Antibody mutations against the copper chaperone PCu(A)C

The surface this antibody Fv covers on PCu(A)C, a copper chaperone from Halieaceae, is made of strands and adjoining loops that mix nonpolar, polar and charged side chains. All structures and binding effects here are computational predictions, not experimental measurements.

Target sequence: MFSRILTFAGAMMLAPALVAESSGVSIENAWVRALPPVQQTTAAYLTLRNSGDAPAKVVGATVAGAGKVEIHTSREVDGLVRMEQLTTLEVAPQGTYALAPGGTHLMLFELEAMPQPGETRALCIEFASVDNVCVEAEVRKGAPTQADHHHHH

Starting antibody: VH: EVQLVESGGGLVQPGRSLTLSCGASGFTFSDYDMHWVRQAPGKGLEWVSGIWYDGRYTGYADSVKGRFIISRDNAKNSLYLHMRSLTAEDTALYYCAKLALFRPLLSGVIDYWGQGTLVTVSS VL: QSVLTQPPSVSAAPGQKVAISCSGSTSDFDDFAVSWYQQFPGTAPKLLLYDNNKRPSGIPDRFSGSKSGTSATLGITGLQTGDEAVYFCSTGFFPFPIILFGGGTKLTVL

A model of the two together, with the target as the first chain:
């Protein structure tokens, strides 16, 4: 006397959740400015968001098609606006840092060719203590209209 | 008082070279981007070239790119335009122009102009 | 090549008002502020307005400006015969040393 019991227990193998504890930093609204085609320099803009509990220190950036990228800021001294190269900048814990026209921005030097509207360029931000973050930056003649209609303050 | 004095204009034959100078006084020259703007007789203003306050970046109009070189000497308070391969289309009054440093919505505001130096390209 | 379009001429009588338009070629240029220059015959241009609507010291308030999108306007009220000049709009590409000019508008005061 043999009872046949066919029980298939389906074990769902859960794939391990990939947790990237080293990256609390993201890039938002990245874009590269298209200038007249004869120019060999332009700028890129973005917002950095730090969702982590420690400061994020930016030490550099790269943009595809640019031979050199520098971080520049506009600073007011005695009522005059001056541009200044930064070697680093920090994004506060749980904070944001905007790189926007008229303020801090990426200067793109030694362009292979001026990028055209509708194209994209790989843009990476380099950090001292966490992995680089990369996005595709859209190419535009002016700031993205759906991202912000605020007057810059 | 701000003064911008252009010199070096004159009559030249097509294909020749010419160097324009602009002497600046009455402001800290090394704080300001500088530009050349030209005006053909009876015509409008045409931007020619610009240079950053420290000389690290230059811009050129399509019509002059590869032929003209802008430069500055901050120790001498001087702006230069070296023009090569001149044609009749380069005949114009050439103005030295000082950029204003206004916050941060301002783009390319010229607050002072020289009287200009005339370049005539004719055979 | 200019991306800023101006009418070639406008006219009005003394005491009247006039508007001079300046149009950009695309909405992507609406980030940039417009400046205006006044040029009398045989003289260098002079800054008239900057940052769309701001007057440098010495420019009377009968000169005014506005900008909406890719269109800018220079307004002049209480016209005087001494206002007869060519008026240029301009924009640039901060922080780059690149400037564009409109074709200019000749104002005649009849």
């Amino acid at each position: 006397m043999f009872s046949r019991i066919l029980t298939f227990a389906g074990a769902m193998m859960l794939a391990p959740a990939l947790v990237a504890e080293s990256s609390g930093v993201s890039i938002e609204n990245a874009w590269v400015r298209a200038l007249p085609p004869v120019q060999q320099t332009t700028a890129a803009y973005l917002t950095l968001r730090n969702s982590g509990d420690a400061p994020a220190k930016v030490v550099g950036a790269t943009v595809a098609g640019a031979g050199k990228v520098e971080i520049h800021t506009s600073r007011e001294v005695d009522g005059l606006v001056r541009m200044e190269q930064l070697t680093t900048l920090e994004v506060a814990p749980q904070g944001t840092y905007a790189l926007a026209p008229g303020g801090t921005h990426l200067m793109l030097f030694e362009l292979e060719a001026m990028p055209q509207p509708g194209e994209t360029r790989a843009l990476c931000i380099e950090f001292a203590s966490v992995d680089n973050v990369c996005v595709e930056a859209e190419v535009r003649k002016g700031a993205p209209t759906q991202a912000d209609h605020h007057h810059h303050h | 008082e701000v003064q911008l004095v252009e010199s070096g204009g004159g009559l030249v034959q097509p294909g020749r070279s010419l160097t324009l100078s602009c002497g600046a006084s009455g402001f800290t020259f090394s704080d300001y981007d500088m530009h050349w703007v030209r005006q053909a007789p009876g015509k409008g203003l045409e931007w020619v070239s610009g240079i950053w306050y420290d000389g690290r970046y230059t811009g050129y109009a399509d019509s002059v790119k590869g032929r003209f070189i802008i430069s500055r000497d901050n120790a001498k308070n001087s702006l230069y335009l070296h023009m090569r391969s001149l044609t009749a289309e380069d005949t114009a009054l050439y103005y030295c122009a000082k950029l204003a440093l206004f916050r941060p919505l301002l783009s390319g505001v010229i607050d002072y102009w020289g009287q200009g130096t005339l370049v005539t390209v004719s055979s | 090549q200019s991306v800023l379009t101006q009418p070639p001429s406008v006219s009005a009588a003394p005491g009247q008002k006039v508007a001079i338009s300046c149009s950009g070629s695309t909405s992507d240029f609406d980030d940039f502020a417009v400046s205006w220059y006044q040029q009398f015959p045989g003289t260098a241009p002079k800054l008239l307005l900057y940052d769309n609507n701001k007057r440098p010291s010495g420019i009377p308030d009968r000169f005014s400006g506005s900008k909406s999108g890719t269109s800018a306007t220079l307004g002049i009220t209480g016209l005087q015969t001494g206002d007869e000049a060519v008026y240029f709009c301009s924009t640039g590409f901060f922080p780059f040393p690149i400037i564009l000019f409109g074709g200019g508008t000749k104002l005649t005061v009849l």

Residues are numbered sequentially along each chain. Each mutant is built on the best design so far, the incumbent, and compared with it.

What happens with heavy-chain Y57R and light-chain D31S? The tyrosine rests against target T41, while the aspartate forms a salt bridge with target R33 and contacts G142 and A143. The calculation strongly disfavors this mutant and finds no reliable pose. Losing the charge pair, the tyrosine's packing, or both may be responsible.

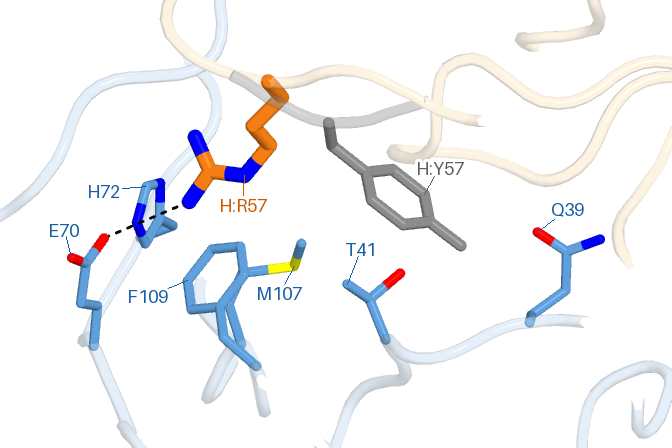
Heavy-chain Y57R near target T41 and F109, with the old side chain gray, the new one orange and target residues blue. In every panel, a dashed line is a polar contact in that particular model; the text follows the consensus of the predictions, so the two can differ.

How do heavy-chain Y53F and L101D fare? Y53 hydrogen-bonds to the backbone of target M83, and L101 lies against target L80. The pair is predicted to be harmful, and its placement is uncertain. Phenylalanine lacks the bonding hydroxyl, and aspartate is probably a poor neighbor for leucine.

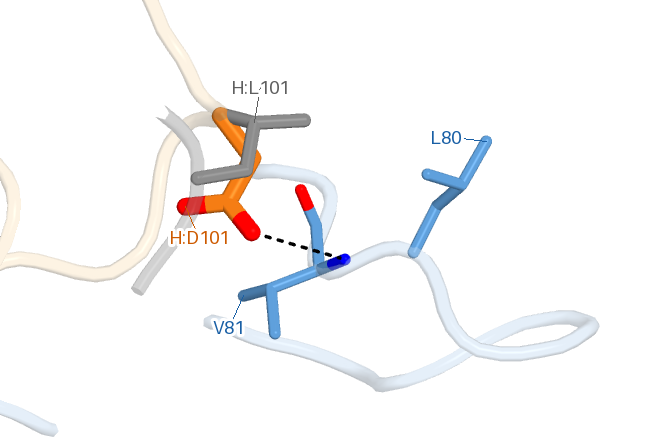
Heavy-chain L101D beside target L80 and V81.

What about heavy-chain Y57G with light-chain F29W? Y57 meets target T41, whereas F29 has no consistent partner. The modelled interface deteriorates. No dependable pose emerges, but glycine plausibly removes packing and loosens CDR-H2.

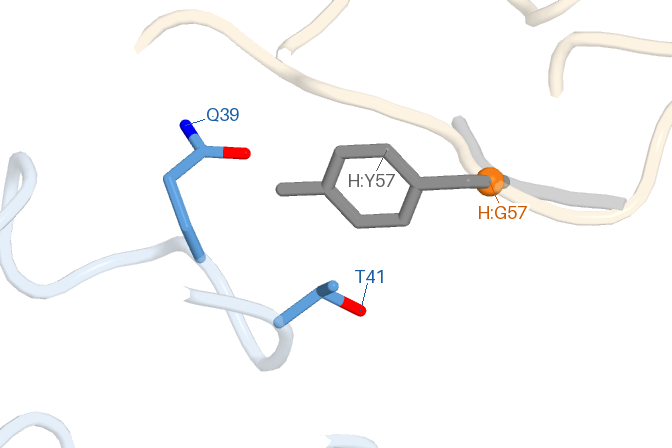
Heavy-chain Y57G beside target Q39 and T41.

What follows from heavy-chain L101T and light-chain F32M? The original residues lean on target L80 and R33, respectively. The combination is predicted to be highly deleterious. Its contacts are unresolved, though the smaller, more polar threonine may cover target L80 poorly.

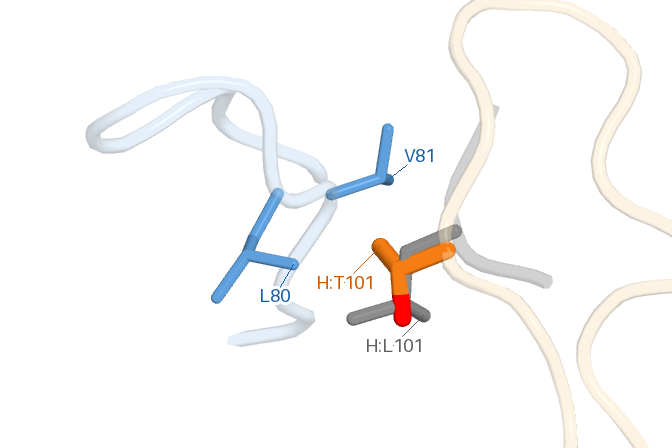
Heavy-chain L101T with target L80 and V81.

Do heavy-chain S30A and P104M matter? S30 only grazes target R82, and P104 makes no lasting contact. The mutant is disfavored by the calculation and has no settled pose. Contacts do not explain this, although proline may help shape CDR-H3.

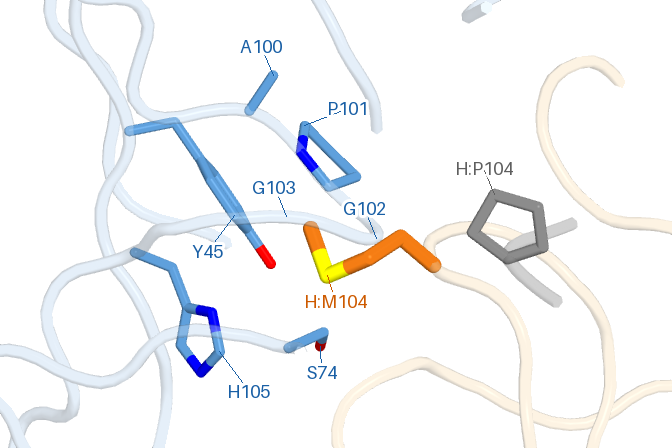
Heavy-chain P104M, overlaid on the incumbent's pose, near target Y45, P101 and H105.

What is the effect of heavy-chain Y53W and Y57I with light-chain F94W? Y53 bonds to the backbone of target M83, Y57 touches target T41, and F94 brushes target S74 and V81. The modelled interface improves, and this mutant replaces the starting design as incumbent.

Heavy-chain W53 now lies against target M83, heavy-chain I57 reaches target F109 as well as T41, and light-chain W94 covers target G102 and H105. The broader packing seems to outweigh a lost salt bridge between heavy-chain R103 and target E76, though no single mutation can be credited.

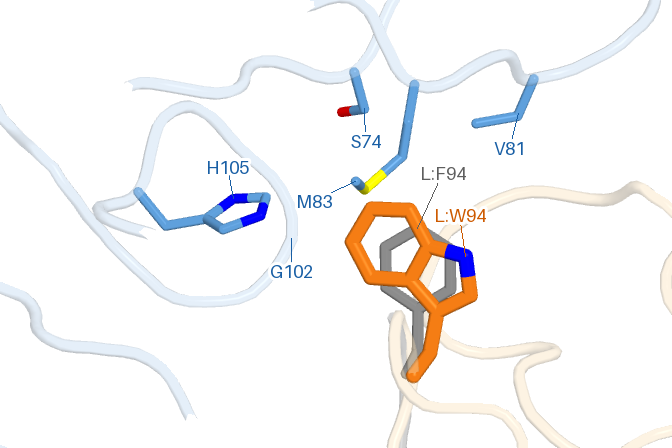
Light-chain F94W among target S74, V81, G102 and H105.

Where do light-chain D28W, W94T and F96W lead? D28 skims target K141, W94 covers target G102 and H105, and F96 sits among target L35, T41, T42, A43 and M107. The set is predicted to be very harmful, with no trustworthy pose. Threonine may forfeit the ring's packing at 94, while tryptophan may crowd position 96.

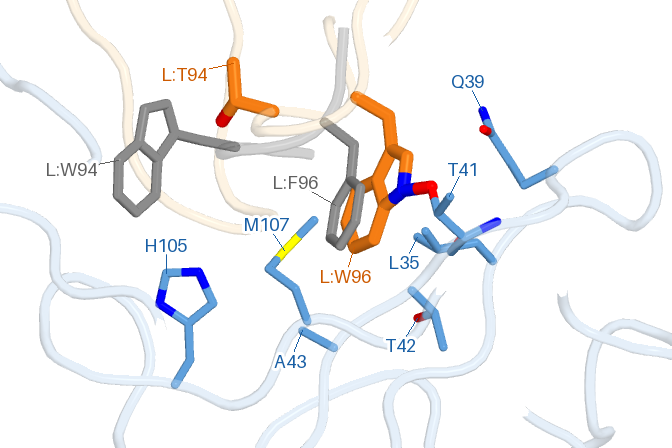
Light-chain F96W and W94T near target L35, T41, H105 and M107.

And light-chain D31T, F96Y and I98H? D31 pairs with target R33, F96 occupies the patch around target L35, and I98 contacts target Q39. The modelled interface deteriorates sharply. The new arrangement is unclear, but removing a salt bridge and adding polar groups to nonpolar contacts could both cost.

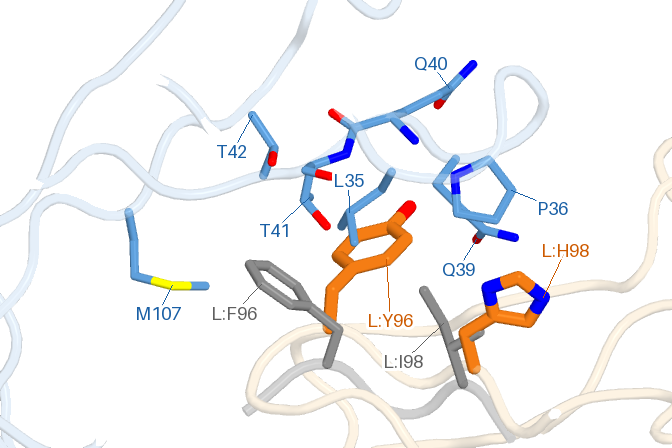
Light-chain F96Y and I98H, overlaid on the incumbent's pose, near target L35, Q39 and T41.

What comes of heavy-chain D31I and G59E with light-chain F32R? D31 forms a salt bridge with target R82, G59 scarcely reaches target Q39, and F32 rests on target R33. The result is predicted to be neutral, so the incumbent stays.

The isoleucine packs against target R82, the glutamate hydrogen-bonds to target T41, and light-chain P95 gains contact with target M107. These gains may offset the lost salt bridge, the new arginine's like charge beside target R33, and a lost backbone hydrogen bond from heavy-chain Y60 to target Q39.

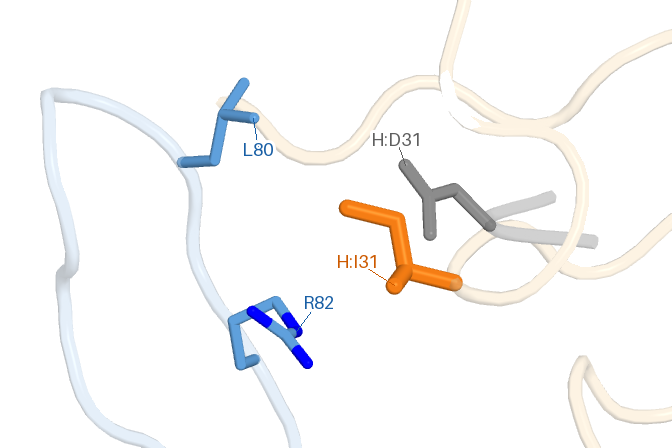
Heavy-chain D31I beside target L80 and R82.

What does heavy-chain R103N do alongside light-chain F96L and I98V? R103 just reaches target V81, F96 spans the patch from target L35 to M107, and I98 leans on target Q39. These mutations are predicted to be strongly deleterious. The pose is too uncertain to show why, though shortening three side chains at once may give up too much contact.

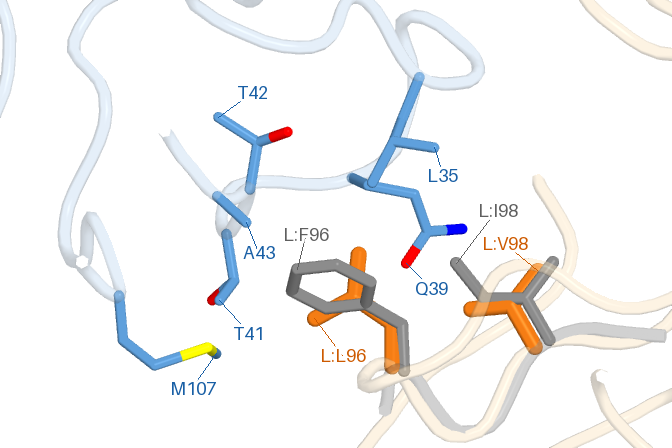
Light-chain F96L and I98V near target L35, Q39, T41 and M107.

How does heavy-chain G59I with light-chain D28G compare? The old residues make only glancing contact, with target Q39 and K141 respectively. The calculation heavily disfavors the mutant and cannot place it reliably. Such light contacts explain little; a branched residue at 59 or a flexible glycine at 28 may alter backbone shape.

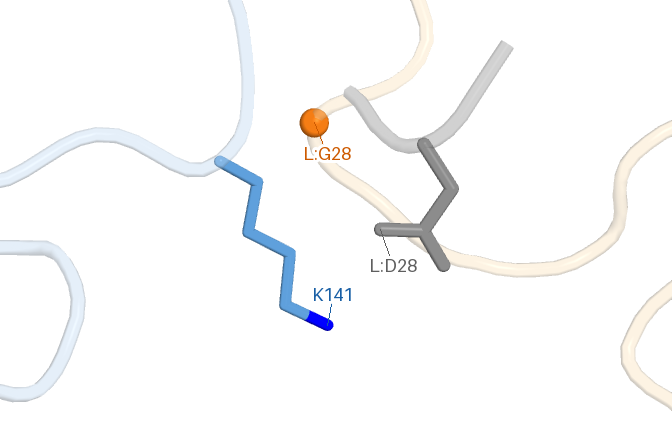
Light-chain D28G, overlaid on the incumbent's pose, beside target K141.

What results from heavy-chain L101I and R103T? Both old residues lightly touch target V81, and L101 also grazes target L80. The modelled interface deteriorates greatly. Both replacements still brush target V81, but I101 no longer reaches target L80, which now meets heavy-chain Y32. Leucine's shape may matter, although these small shifts hardly explain so large an effect.

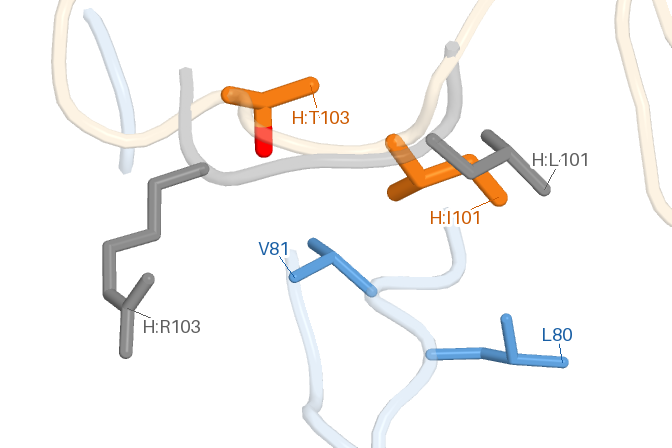
Heavy-chain L101I and R103T beside target L80 and V81.

How do light-chain F32L and F96V turn out? F32 lies on target R33, and F96 contacts target L35, T41, T42, A43 and M107. The pair is strongly favored by the calculation and is carried forward in the new incumbent.

L32 only skims target R33, while V96 keeps target L35, T41 and T42 but gives up A43 and M107. The gains appear in the heavy chain: W52 reaches target F109, L106 meets target P101, and R103 regains its salt bridge with target E76. This particular pair of smaller side chains may let the whole Fv settle differently, but their contributions cannot be separated.

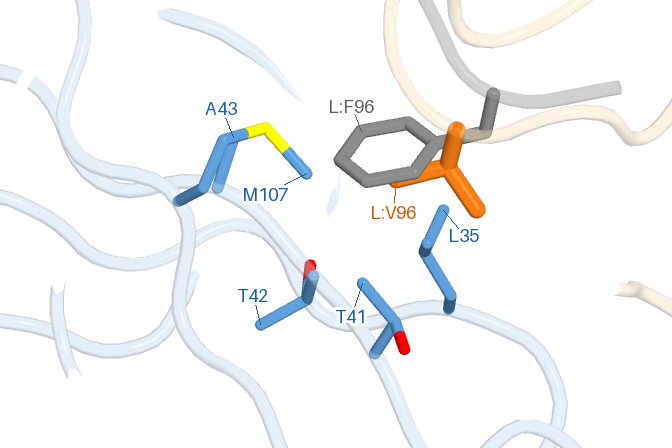
Light-chain F96V among target L35, T41, T42, A43 and M107.

What about heavy-chain L99V and G108D? Neither of these CDR-H3 residues touches the target consistently. The mutant is predicted to be beneficial and becomes the incumbent. The new residues make no steady contact either, and light-chain D31 loses its packing against target A143. Contacts therefore do not explain the gain, which might come from a change in loop shape.

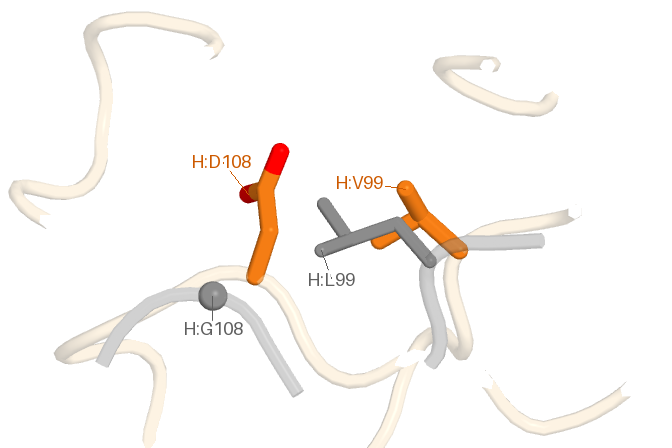
Heavy-chain L99V and G108D, with no target residue near enough to be drawn.

What happens with heavy-chain D31G and light-chain P95L? D31 both packs and forms a salt bridge with target R82, while P95 nestles against target M83, H105 and M107. The combination is predicted to be very harmful, and no firm pose is found. Glycine presumably abandons target R82, and leucine may distort CDR-L3.

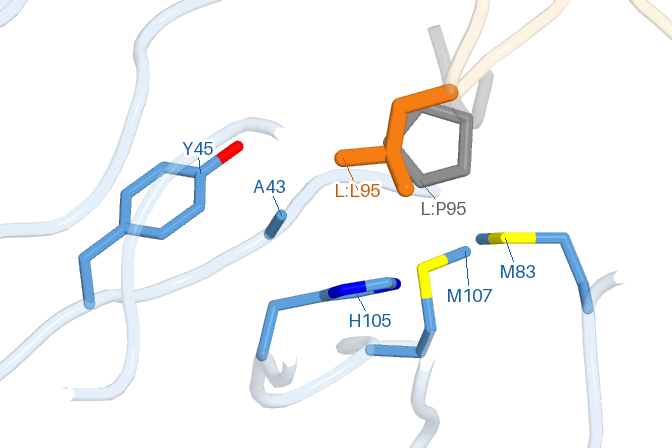
Light-chain P95L near target M83, H105 and M107.

The best design overall carries heavy-chain Y53W, Y57I, L99V and G108D with light-chain F32L, F94W and F96V. The calculation greatly favors it over the start and models its interface with confidence.

Final antibody: VH: EVQLVESGGGLVQPGRSLTLSCGASGFTFSDYDMHWVRQAPGKGLEWVSGIWWDGRITGYADSVKGRFIISRDNAKNSLYLHMRSLTAEDTALYYCAKVALFRPLLSDVIDYWGQGTLVTVSS VL: QSVLTQPPSVSAAPGQKVAISCSGSTSDFDDLAVSWYQQFPGTAPKLLLYDNNKRPSGIPDRFSGSKSGTSATLGITGLQTGDEAVYFCSTGFWPVPIILFGGGTKLTVL

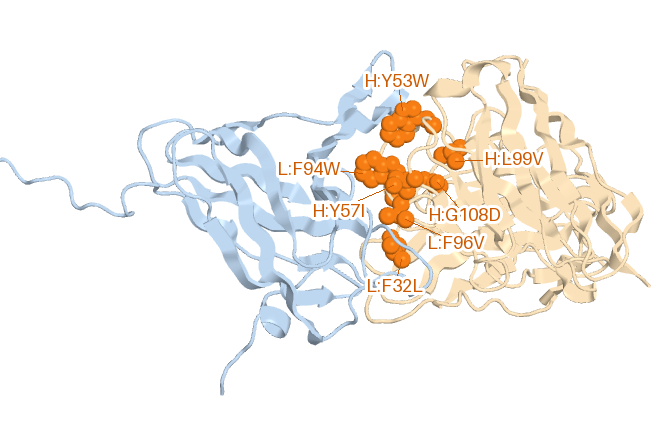
The final complex, with the target pale blue, the antibody pale orange and the side chains that differ from the start as orange spheres.

The predictions favor a binder that spreads nonpolar side chains over target M83, H105, M107 and F109. Here that means tryptophans at heavy-chain 52 and 53 and light-chain 94, isoleucine at heavy-chain 57 and proline at light-chain 95. Beside target L35 and T41, they favor a compact valine at light-chain 96, accompanied by leucine at light-chain 32. Heavy-chain L101 covers target L80, and every mutant replacing it is disfavored.

The favored design also matches charges: heavy-chain D31, R56 and R103 pair with target R82, E70 and E76, and light-chain D31 pairs with target R33. The predictions argue against removing that light-chain aspartate or P95, enlarging the ring at light-chain 96, or placing arginine or glycine at heavy-chain 57. Because every mutant combines mutations, each of these preferences remains an inference about a single position from its companions' shared result.